The target is a bacterial DUF6892 domain-containing protein, possibly one domain of a longer chain. Its binding site combines helical surfaces with loops and is rich in acidic residues. The binder is a 71-residue miniprotein that meets this site with two helices.

Target sequence: MGLLDFFKKKDLGIVEFENFNFKLAIIQELMYNQEKLKPKFNALEFCEEQGLDFEEYGERYAYQVPPEIKTWFEQVEIPKDMARHVKSLYFDGGNEVYLEASPIWDGEDDLFDITEISESELSQFPNLKTIDGTVLLMTDDVKQFLKSKGLRFLIEK

Starting binder: MSKKKRLNLIYLDWLEKNLIKAYRRQLRRRAAARKKGKKPTKKEKKSAKRSRRYFLKNLARFRKEKAELRR

This is the structural model for those sequences.
């Protein structure tokens, strides 16, 4: 094996997303689970830095991702070579990304359900093979799409 | 930093971590129930709203108190 075979060309681009909730699932894995994607977002620190009253801000936007927080997550850049580390997505209503994206989310609506993933989006995660968790935060159409692309669902029933 | 301030910061950190852990458990349970097709009752909606307000109020309080101690 030559030394050149060892140094494979890196992907230098940025992952492009079309679905915000799919991006949040990827961010959960890279930012909160693996701690590779930095800086780690904390909604309370963000509000302090922005001069927002966290309690008032959270109550005002109780059933959505607050605008300034949504912009922050939309602006997160994920290098394509970092995307190779995503091998599984773990869905749980208590995932950190949901608490940070909507600080007073109560778990009783479909705010974070993934309703669409394009083939283009999914192709950027070549090592993503499994979906696991305690709950599937996605529509049946998205589940069927992912299965059609060969992903295994480890969560039962 | 004084010993008293350090012990107070440790205690506030503990309170915050446990508050977050408990609320994340509630989120997990409610999301699971919804995906099973259960609609929350009016009583359950009221309880969830009460829990959310308690969580938000105390999380903000603990972090404000920690910030004051670090000055």
């Amino acid at each position: 094996m030559g030394l050149l075979d060892f140094f494979k060309k890196k992907d230098l681009g940025i992952v492009e997303f079309e679905n915000f909730n799919f991006k949040l699932a990827i961010i959960q894995e890279l930012m909160y689970n693996q701690e590779k994607l930095k800086p780690k977002f904390n909604a309370l620190e963000f509000c302090e830095e922005q001069g927002l009253d966290f309690e008032e801000y959270g109550e005002r936007y109780a059933y959505q991702v607050p605008p300034e927080i949504k912009t922050w997550f939309e602006q997160v850049e994920i290098p394509k070579d970092m995307a190779r580390h995503v091998k599984s997505l773990y869905f749980d209503g208590g995932n950190e990304v949901y608490l940070e994206a909507s600080p007073i989310w109560d778990g009783e609506d479909d705010l974070f359900d993934i309703t669409e993933i394009s083939e283009s989006e999914l192709s950027q995660f070549p090592n993503l093979k499994t979906i696991d968790g305690t709950v599937l935060l996605m529509t049946d159409d998205v589940k069927q799409f992912l299965k059609s692309k060969g992903l295994r669902f480890l969560i039962e029933k | 930093m004084s010993k008293k301030k350090r012990l107070n910061l440790i205690y506030l950190d503990w309170l915050e971590k446990n508050l977050i852990k408990a609320y994340r458990r509630q989120l997990r349970r409610r999301a699971a129930a919804r995906k099973k097709g259960k609609k929350p009752t009016k009583k359950e909606k009221k309880s969830a709203k009460r829990s959310r307000r308690y969580f938000l109020k105390n999380l903000a309080r603990f972090r404000k108190e920690k910030a004051e101690l670090r000055r």

Every structure and binding effect here is computed, not measured. Each trial alters the reference, meaning the best design so far, and is compared with it. All changes are in the binder.

Would you be able to tell me whether changing alanine 31 to leucine damages the interface with the target?

Prediction: Yes, binding likely suffers. Ala31, in the first helix, makes a backbone hydrogen bond with the target's Gly107. With leucine, the model cannot place the binder reliably. A plausible inference is that this close approach leaves too little room for a bulky side chain.

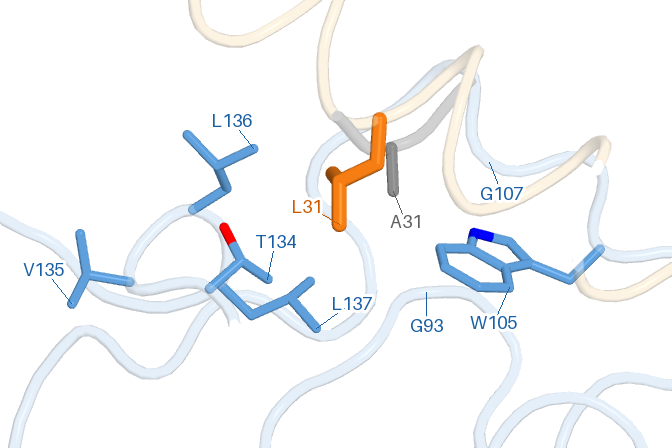
Alanine 31 to leucine near Gly93, Trp105 and Gly107, with the old side chain gray, the new one orange and target residues blue. In every panel, a dashed line is a polar contact in that particular model; only those that persist from model to model count as bonds in the text.

Would you expect changing alanine 31 to threonine to help this binder engage the target?

Prediction: Yes, it should help greatly. In place of alanine's backbone bond, Thr31 nestles against the target's Gly93, Trp105 and Gly107. The binder's Arg34 also gains a hydrogen bond to the Gly107 backbone and a salt bridge with Asp110. A compact, polar side chain seems to suit these loops. This becomes the reference.

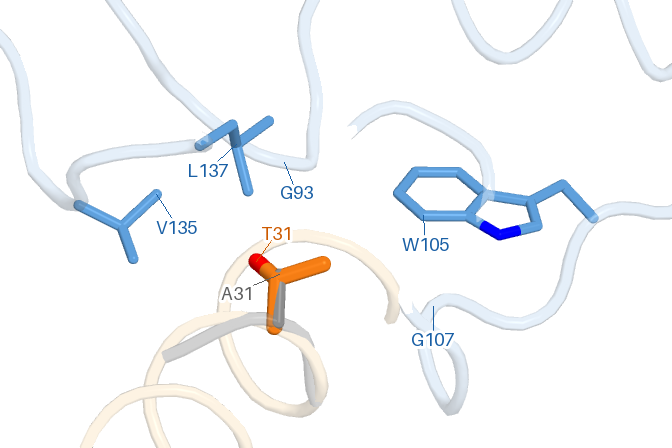
Alanine 31 to threonine beside the target's Gly93, Trp105 and Gly107.

Does changing arginine 52 to isoleucine improve complementarity at the interface?

Prediction: No, binding worsens. From the second helix, Arg52 hydrogen-bonds to the target's Tyr63, rests on Ile104 and pairs with Asp106. Isoleucine touches the latter two but makes neither polar bond, probably a poor trade beside an acid. The binder's Arg34 also loses its new bonds.

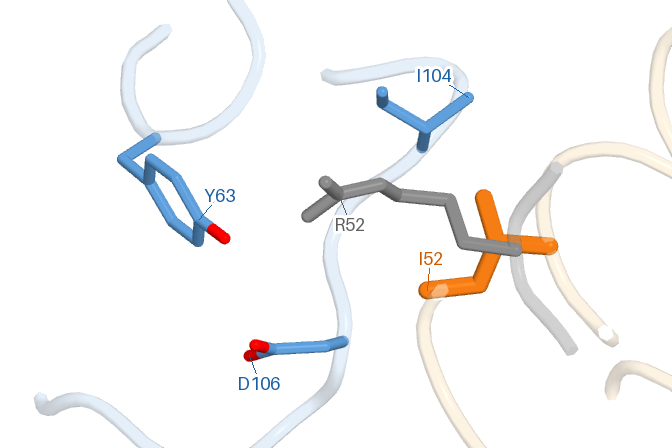
Arginine 52 to isoleucine near the target's Tyr63, Ile104 and Asp106.

Does changing proline 40 to aspartate damage the interface?

Prediction: Yes, binding likely suffers badly. Pro40, in the loop between the helices, lies against the target's Glu108. Aspartate keeps the contact but brings two negative charges together, so repulsion is a likely cause. Losing proline's rigidity may also matter.

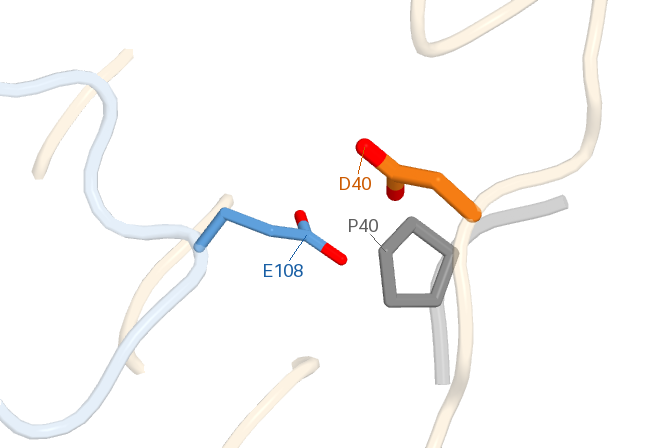
Proline 40 to aspartate beside the target's Glu108.

Would you expect changing lysine 49 to proline, phenylalanine 55 to tyrosine, leucine 56 to arginine and alanine 60 to glycine to help engagement?

Prediction: No, it should hinder engagement severely. The binder shifts on the target. Tyr55 keeps phenylalanine's contact with the target's Leu99, but Arg56 retains only Ile104, whereas leucine also reached Phe54 and Glu55. Positions 49 and 60 make no lasting contact before or after, though proline and glycine tend to destabilize helices. No single change can be blamed.

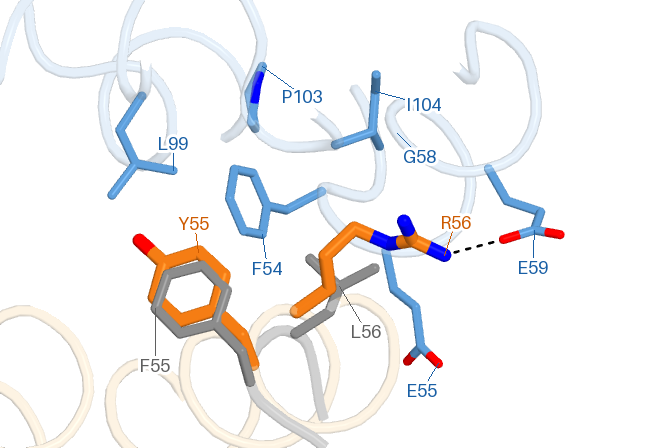
Leucine 56 to arginine and phenylalanine 55 to tyrosine near the target's Phe54, Glu55, Leu99 and Ile104.

Does changing arginine 30 to isoleucine and alanine 32 to isoleucine improve complementarity?

Prediction: Yes, binding improves. Ile30 still lies along the target's Gly107 and Glu108, although arginine's Glu108 salt bridge and hydrogen bond to the Asp106 backbone disappear. Ile32 sits against Thr134, where alanine only grazed Val135. The added packing may outweigh the lost bonds, but the effects cannot be separated. Both changes enter the reference.

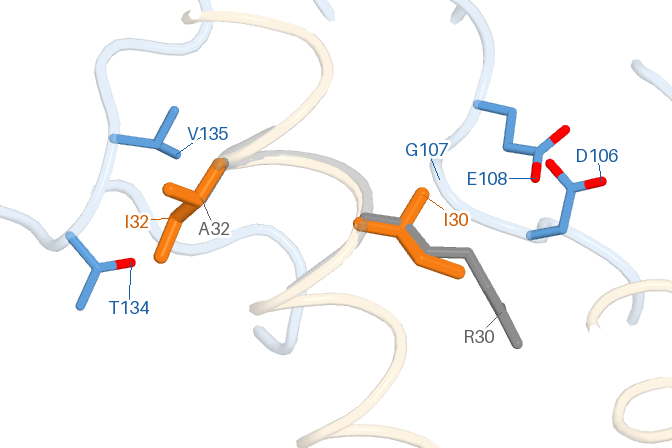
Arginine 30 and alanine 32, each to isoleucine, near the target's Gly107, Glu108 and Thr134.

Can you tell whether changing threonine 31 to valine and arginine 52 to isoleucine damages the interface?

Prediction: Yes, binding likely suffers heavily. The binder adopts a different pose. Position 31 leaves the target's Gly93, Trp105 and Gly107, and position 52 leaves Ile104 and Asp106. Valine has threonine's shape without its hydroxyl, suggesting that this group matters. However, Ile52 was already unfavorable alone, so valine's share is uncertain.

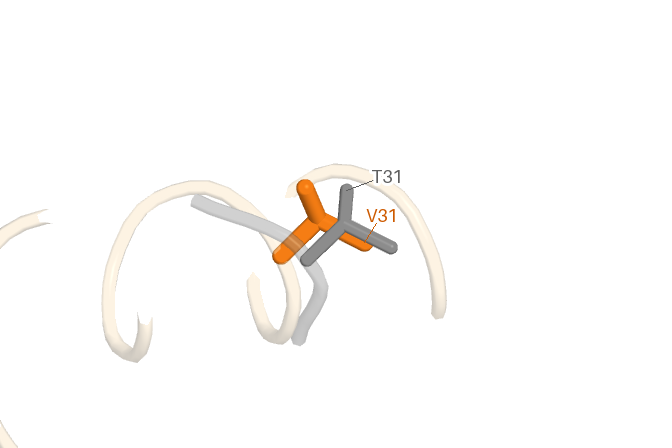
Threonine 31 to valine with the binder models superimposed and no target residue near enough to draw.

Would you expect changing isoleucine 20 to lysine and serine 47 to glutamate to help engagement?

Prediction: Yes, it should help. Ile20 only brushed the target's Leu99, whereas lysine rests on it and forms a salt bridge with Glu100. The binder's Arg24 gains contact with Leu99 but loses its Glu96 salt bridge. Neither residue at 47 holds a target contact, making lysine the likelier, though unproven, contributor. The reference takes both changes.

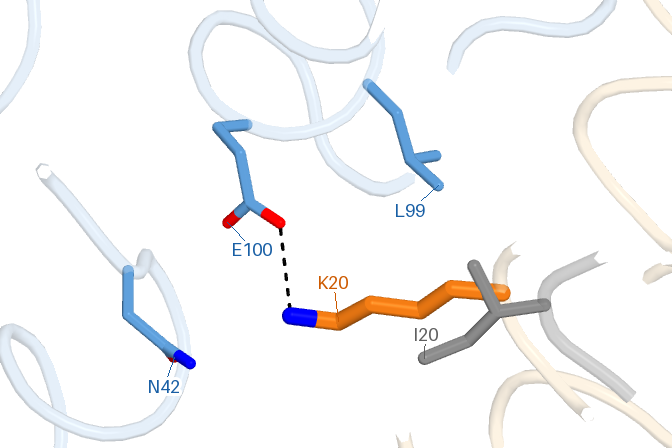
Isoleucine 20 to lysine near the target's Leu99 and Glu100.

Does changing arginine 28 to asparagine improve complementarity?

Prediction: No, binding worsens sharply. Arg28 forms a salt bridge with the target's Asp92. Asparagine instead hydrogen-bonds to Asp92, Thr134 and the Gly93 backbone, while the binder's Tyr23 and Thr31 lose their hold on Trp105. Neutral hydrogen bonds apparently cannot make up for the charge pair and those neighboring contacts.

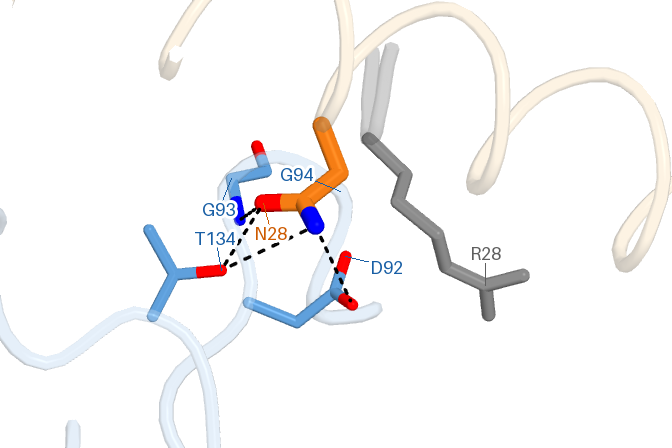
Arginine 28 to asparagine near the target's Asp92, Gly93 and Thr134.

Does changing leucine 27 to isoleucine, isoleucine 30 to arginine, lysine 35 to valine and alanine 60 to leucine damage the interface?

Prediction: No, it likely benefits binding. Ile27 keeps the target's Trp105 and Asp106 and trades Leu99 for Gly93. Arg30 restores the hydrogen bond to the Asp106 backbone. Val35 retains Val135 but gives up lysine's Asp113 salt bridge and contacts with Leu136 and Leu137. Leu60 reaches Phe54, extending the second helix's hydrophobic patch, and the binder's Arg63 gains a salt bridge with Glu48. Credit belongs to the set, which is carried into the reference.

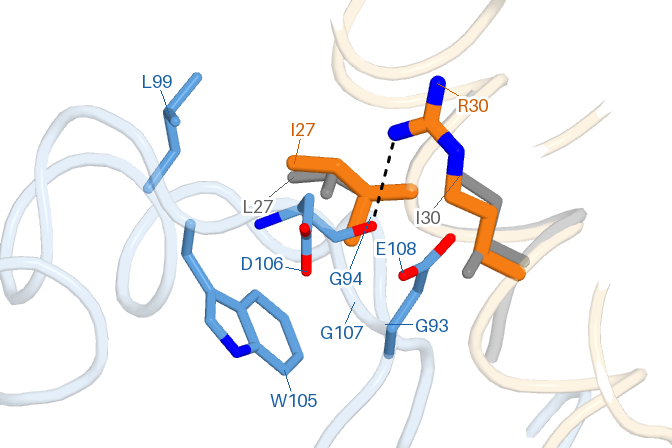
Leucine 27 to isoleucine and isoleucine 30 to arginine near the target's Gly93, Trp105, Asp106 and Glu108.

Would you expect changing leucine 7 to alanine and glutamine 26 to glutamate to help engagement?

Prediction: No, engagement seems unaffected. Neither first-helix position contacts the target consistently before or after, which probably explains the tolerance. The reference stays.

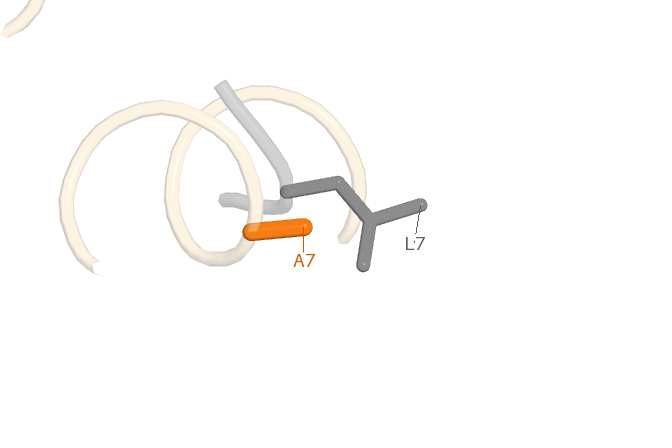
Leucine 7 to alanine, with no target residue near enough to draw.

Does changing arginine 24 to tyrosine and arginine 34 to glutamate improve complementarity?

Prediction: No, binding worsens greatly, and no reliable pose emerges. In the reference, Arg24 hydrogen-bonds to the target's Gly94 backbone and lies against Glu96 and Leu99. Arg34 bonds to the Asp109 backbone, touches Asp110 and pairs with Asp113. Glutamate would probably be repelled there, though tyrosine may share the blame.

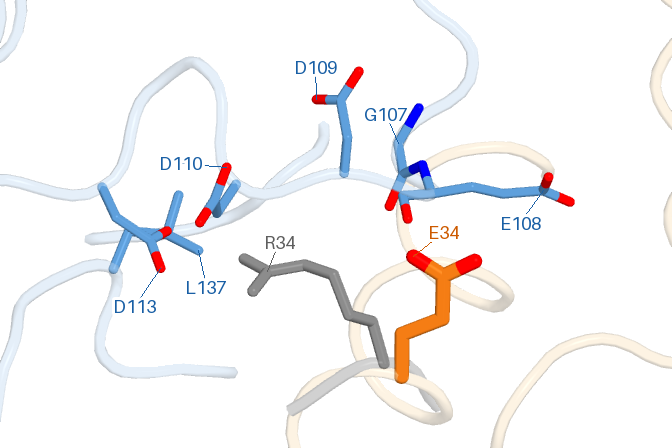
Arginine 34 to glutamate, overlaid on the reference pose, near the target's Asp109, Asp110 and Asp113.

Can you tell whether changing aspartate 13 to asparagine, alanine 22 to asparagine, threonine 31 to serine and arginine 63 to alanine damages the interface?

Prediction: No, binding likely holds. Positions 13 and 22 remain out of steady contact. Ser31 replaces threonine's packing with a backbone hydrogen bond to the target's Gly107. Ala63 still touches Leu44 but loses arginine's salt bridges with Glu45 and Glu48, which seem dispensable in this combination. The reference is retained.

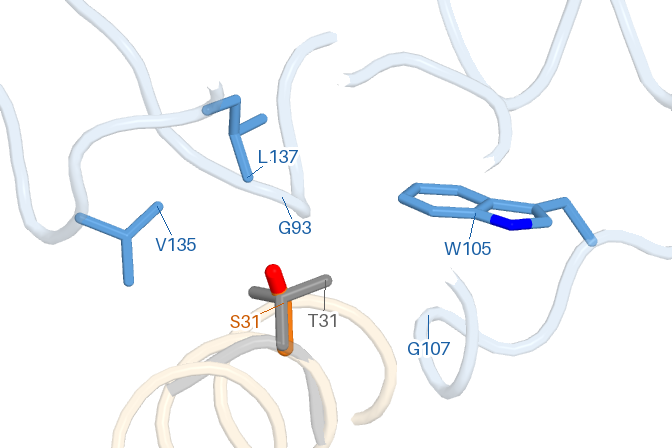
Threonine 31 to serine beside the target's Gly93, Trp105 and Gly107.

Would you expect changing phenylalanine 62 to tyrosine to help engagement?

Prediction: No, engagement seems much the same. Neither ring at this second-helix position makes a lasting target contact, so the added hydroxyl presumably has little to offer. The change is not kept.

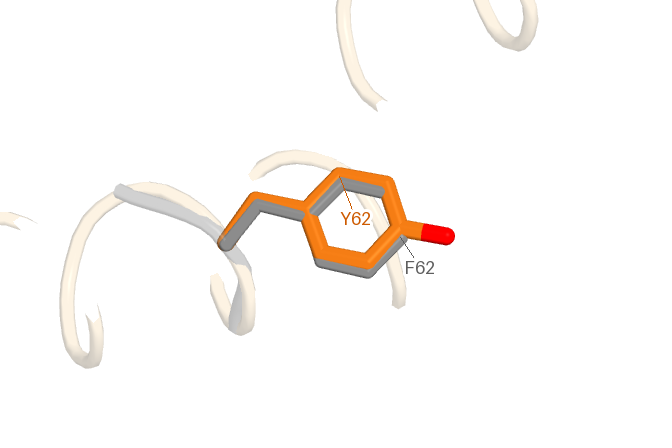
Phenylalanine 62 to tyrosine, with no target residue near enough to draw.

Does changing leucine 7 to alanine and threonine 31 to serine improve complementarity?

Prediction: No, binding is essentially unchanged, and the reference stands. Position 7 stays off the interface, and Ser31 again swaps packing for the backbone bond to the target's Gly107. Alanine made that bond too, yet fared much worse than threonine in the starting design. The hydroxyl shared by serine and threonine may be the difference, although the contacts do not show why.

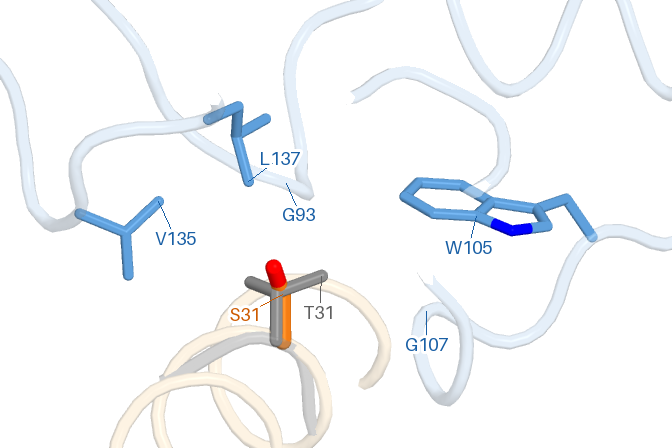
Threonine 31 to serine near the target's Trp105, Gly107 and Leu137.

Does changing phenylalanine 55 to leucine and leucine 56 to alanine damage the interface?

Prediction: Yes, binding likely suffers. Leu55 still meets the target's Leu99, but Ala56 only skims Phe54 and Glu55, where leucine pressed against Phe54 and Ile104. The binder's Leu59 also loses Leu44. Thinner hydrophobic packing is a reasonable explanation, though neither change is tested alone.

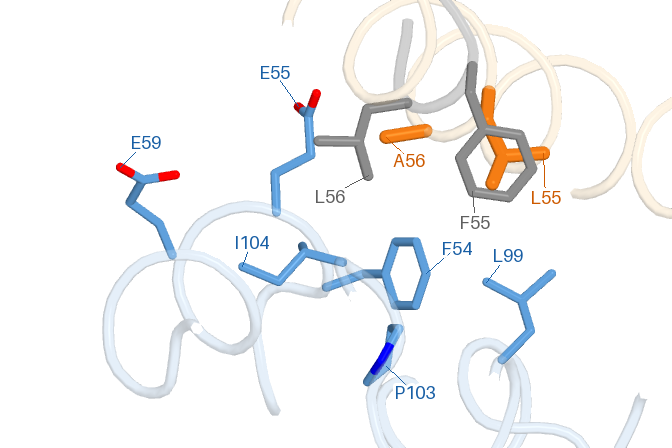
Leucine 56 to alanine and phenylalanine 55 to leucine near the target's Phe54, Leu99 and Ile104.

The best design overall comes from the tenth trial. It differs from the start by Lys20, Ile27, Thr31, Ile32, Val35, Glu47 and Leu60. Its interface is modelled with confidence, and it is predicted to bind far better than the starting design.

Final binder: MSKKKRLNLIYLDWLEKNLKKAYRRQIRRRTIARVKGKKPTKKEKKEAKRSRRYFLKNLLRFRKEKAELRR

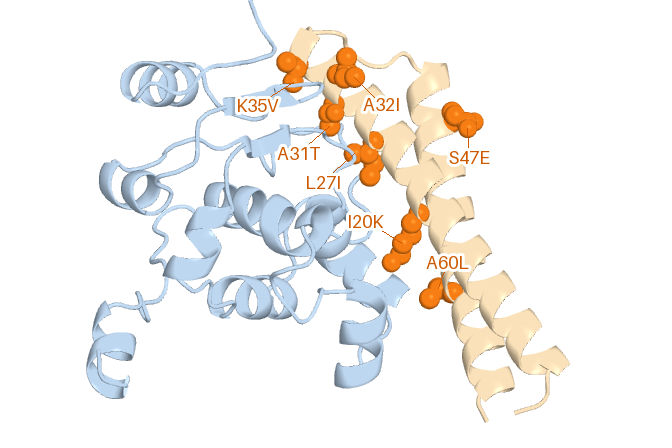
The final complex, with the target pale blue, the binder pale orange and side chains that differ from the start as orange spheres.

Against this target, the predictions favor positive side chains facing the acids: the binder's Arg28 at the target's Asp92, Arg34 at Asp113, Arg52 near Asp106 and probably Lys20 at Glu100. They favor a small hydroxyl-bearing residue, threonine or serine, at binder position 31 beside the target's Gly107. Around it, the binder's Tyr23, Arg24, Ile27 and Arg30 hold the target's Gly93 and Trp105 loops through packing and hydrogen bonds to the backbone.

On the second helix, the favored design places sizeable hydrophobic residues at 55, 56, 59 and 60 over the target's Leu99, Ile104, Phe54 and Leu44. Binder positions 7, 13, 22, 26, 62 and 63 tolerate the changes tried. The predictions argue against bulk at 31, a neutral residue at 28 or 52, and an acid at 40. With less certainty, since these came in combinations, they also disfavor an acid at 34, alanine or arginine at 56, and helix breakers in the second helix.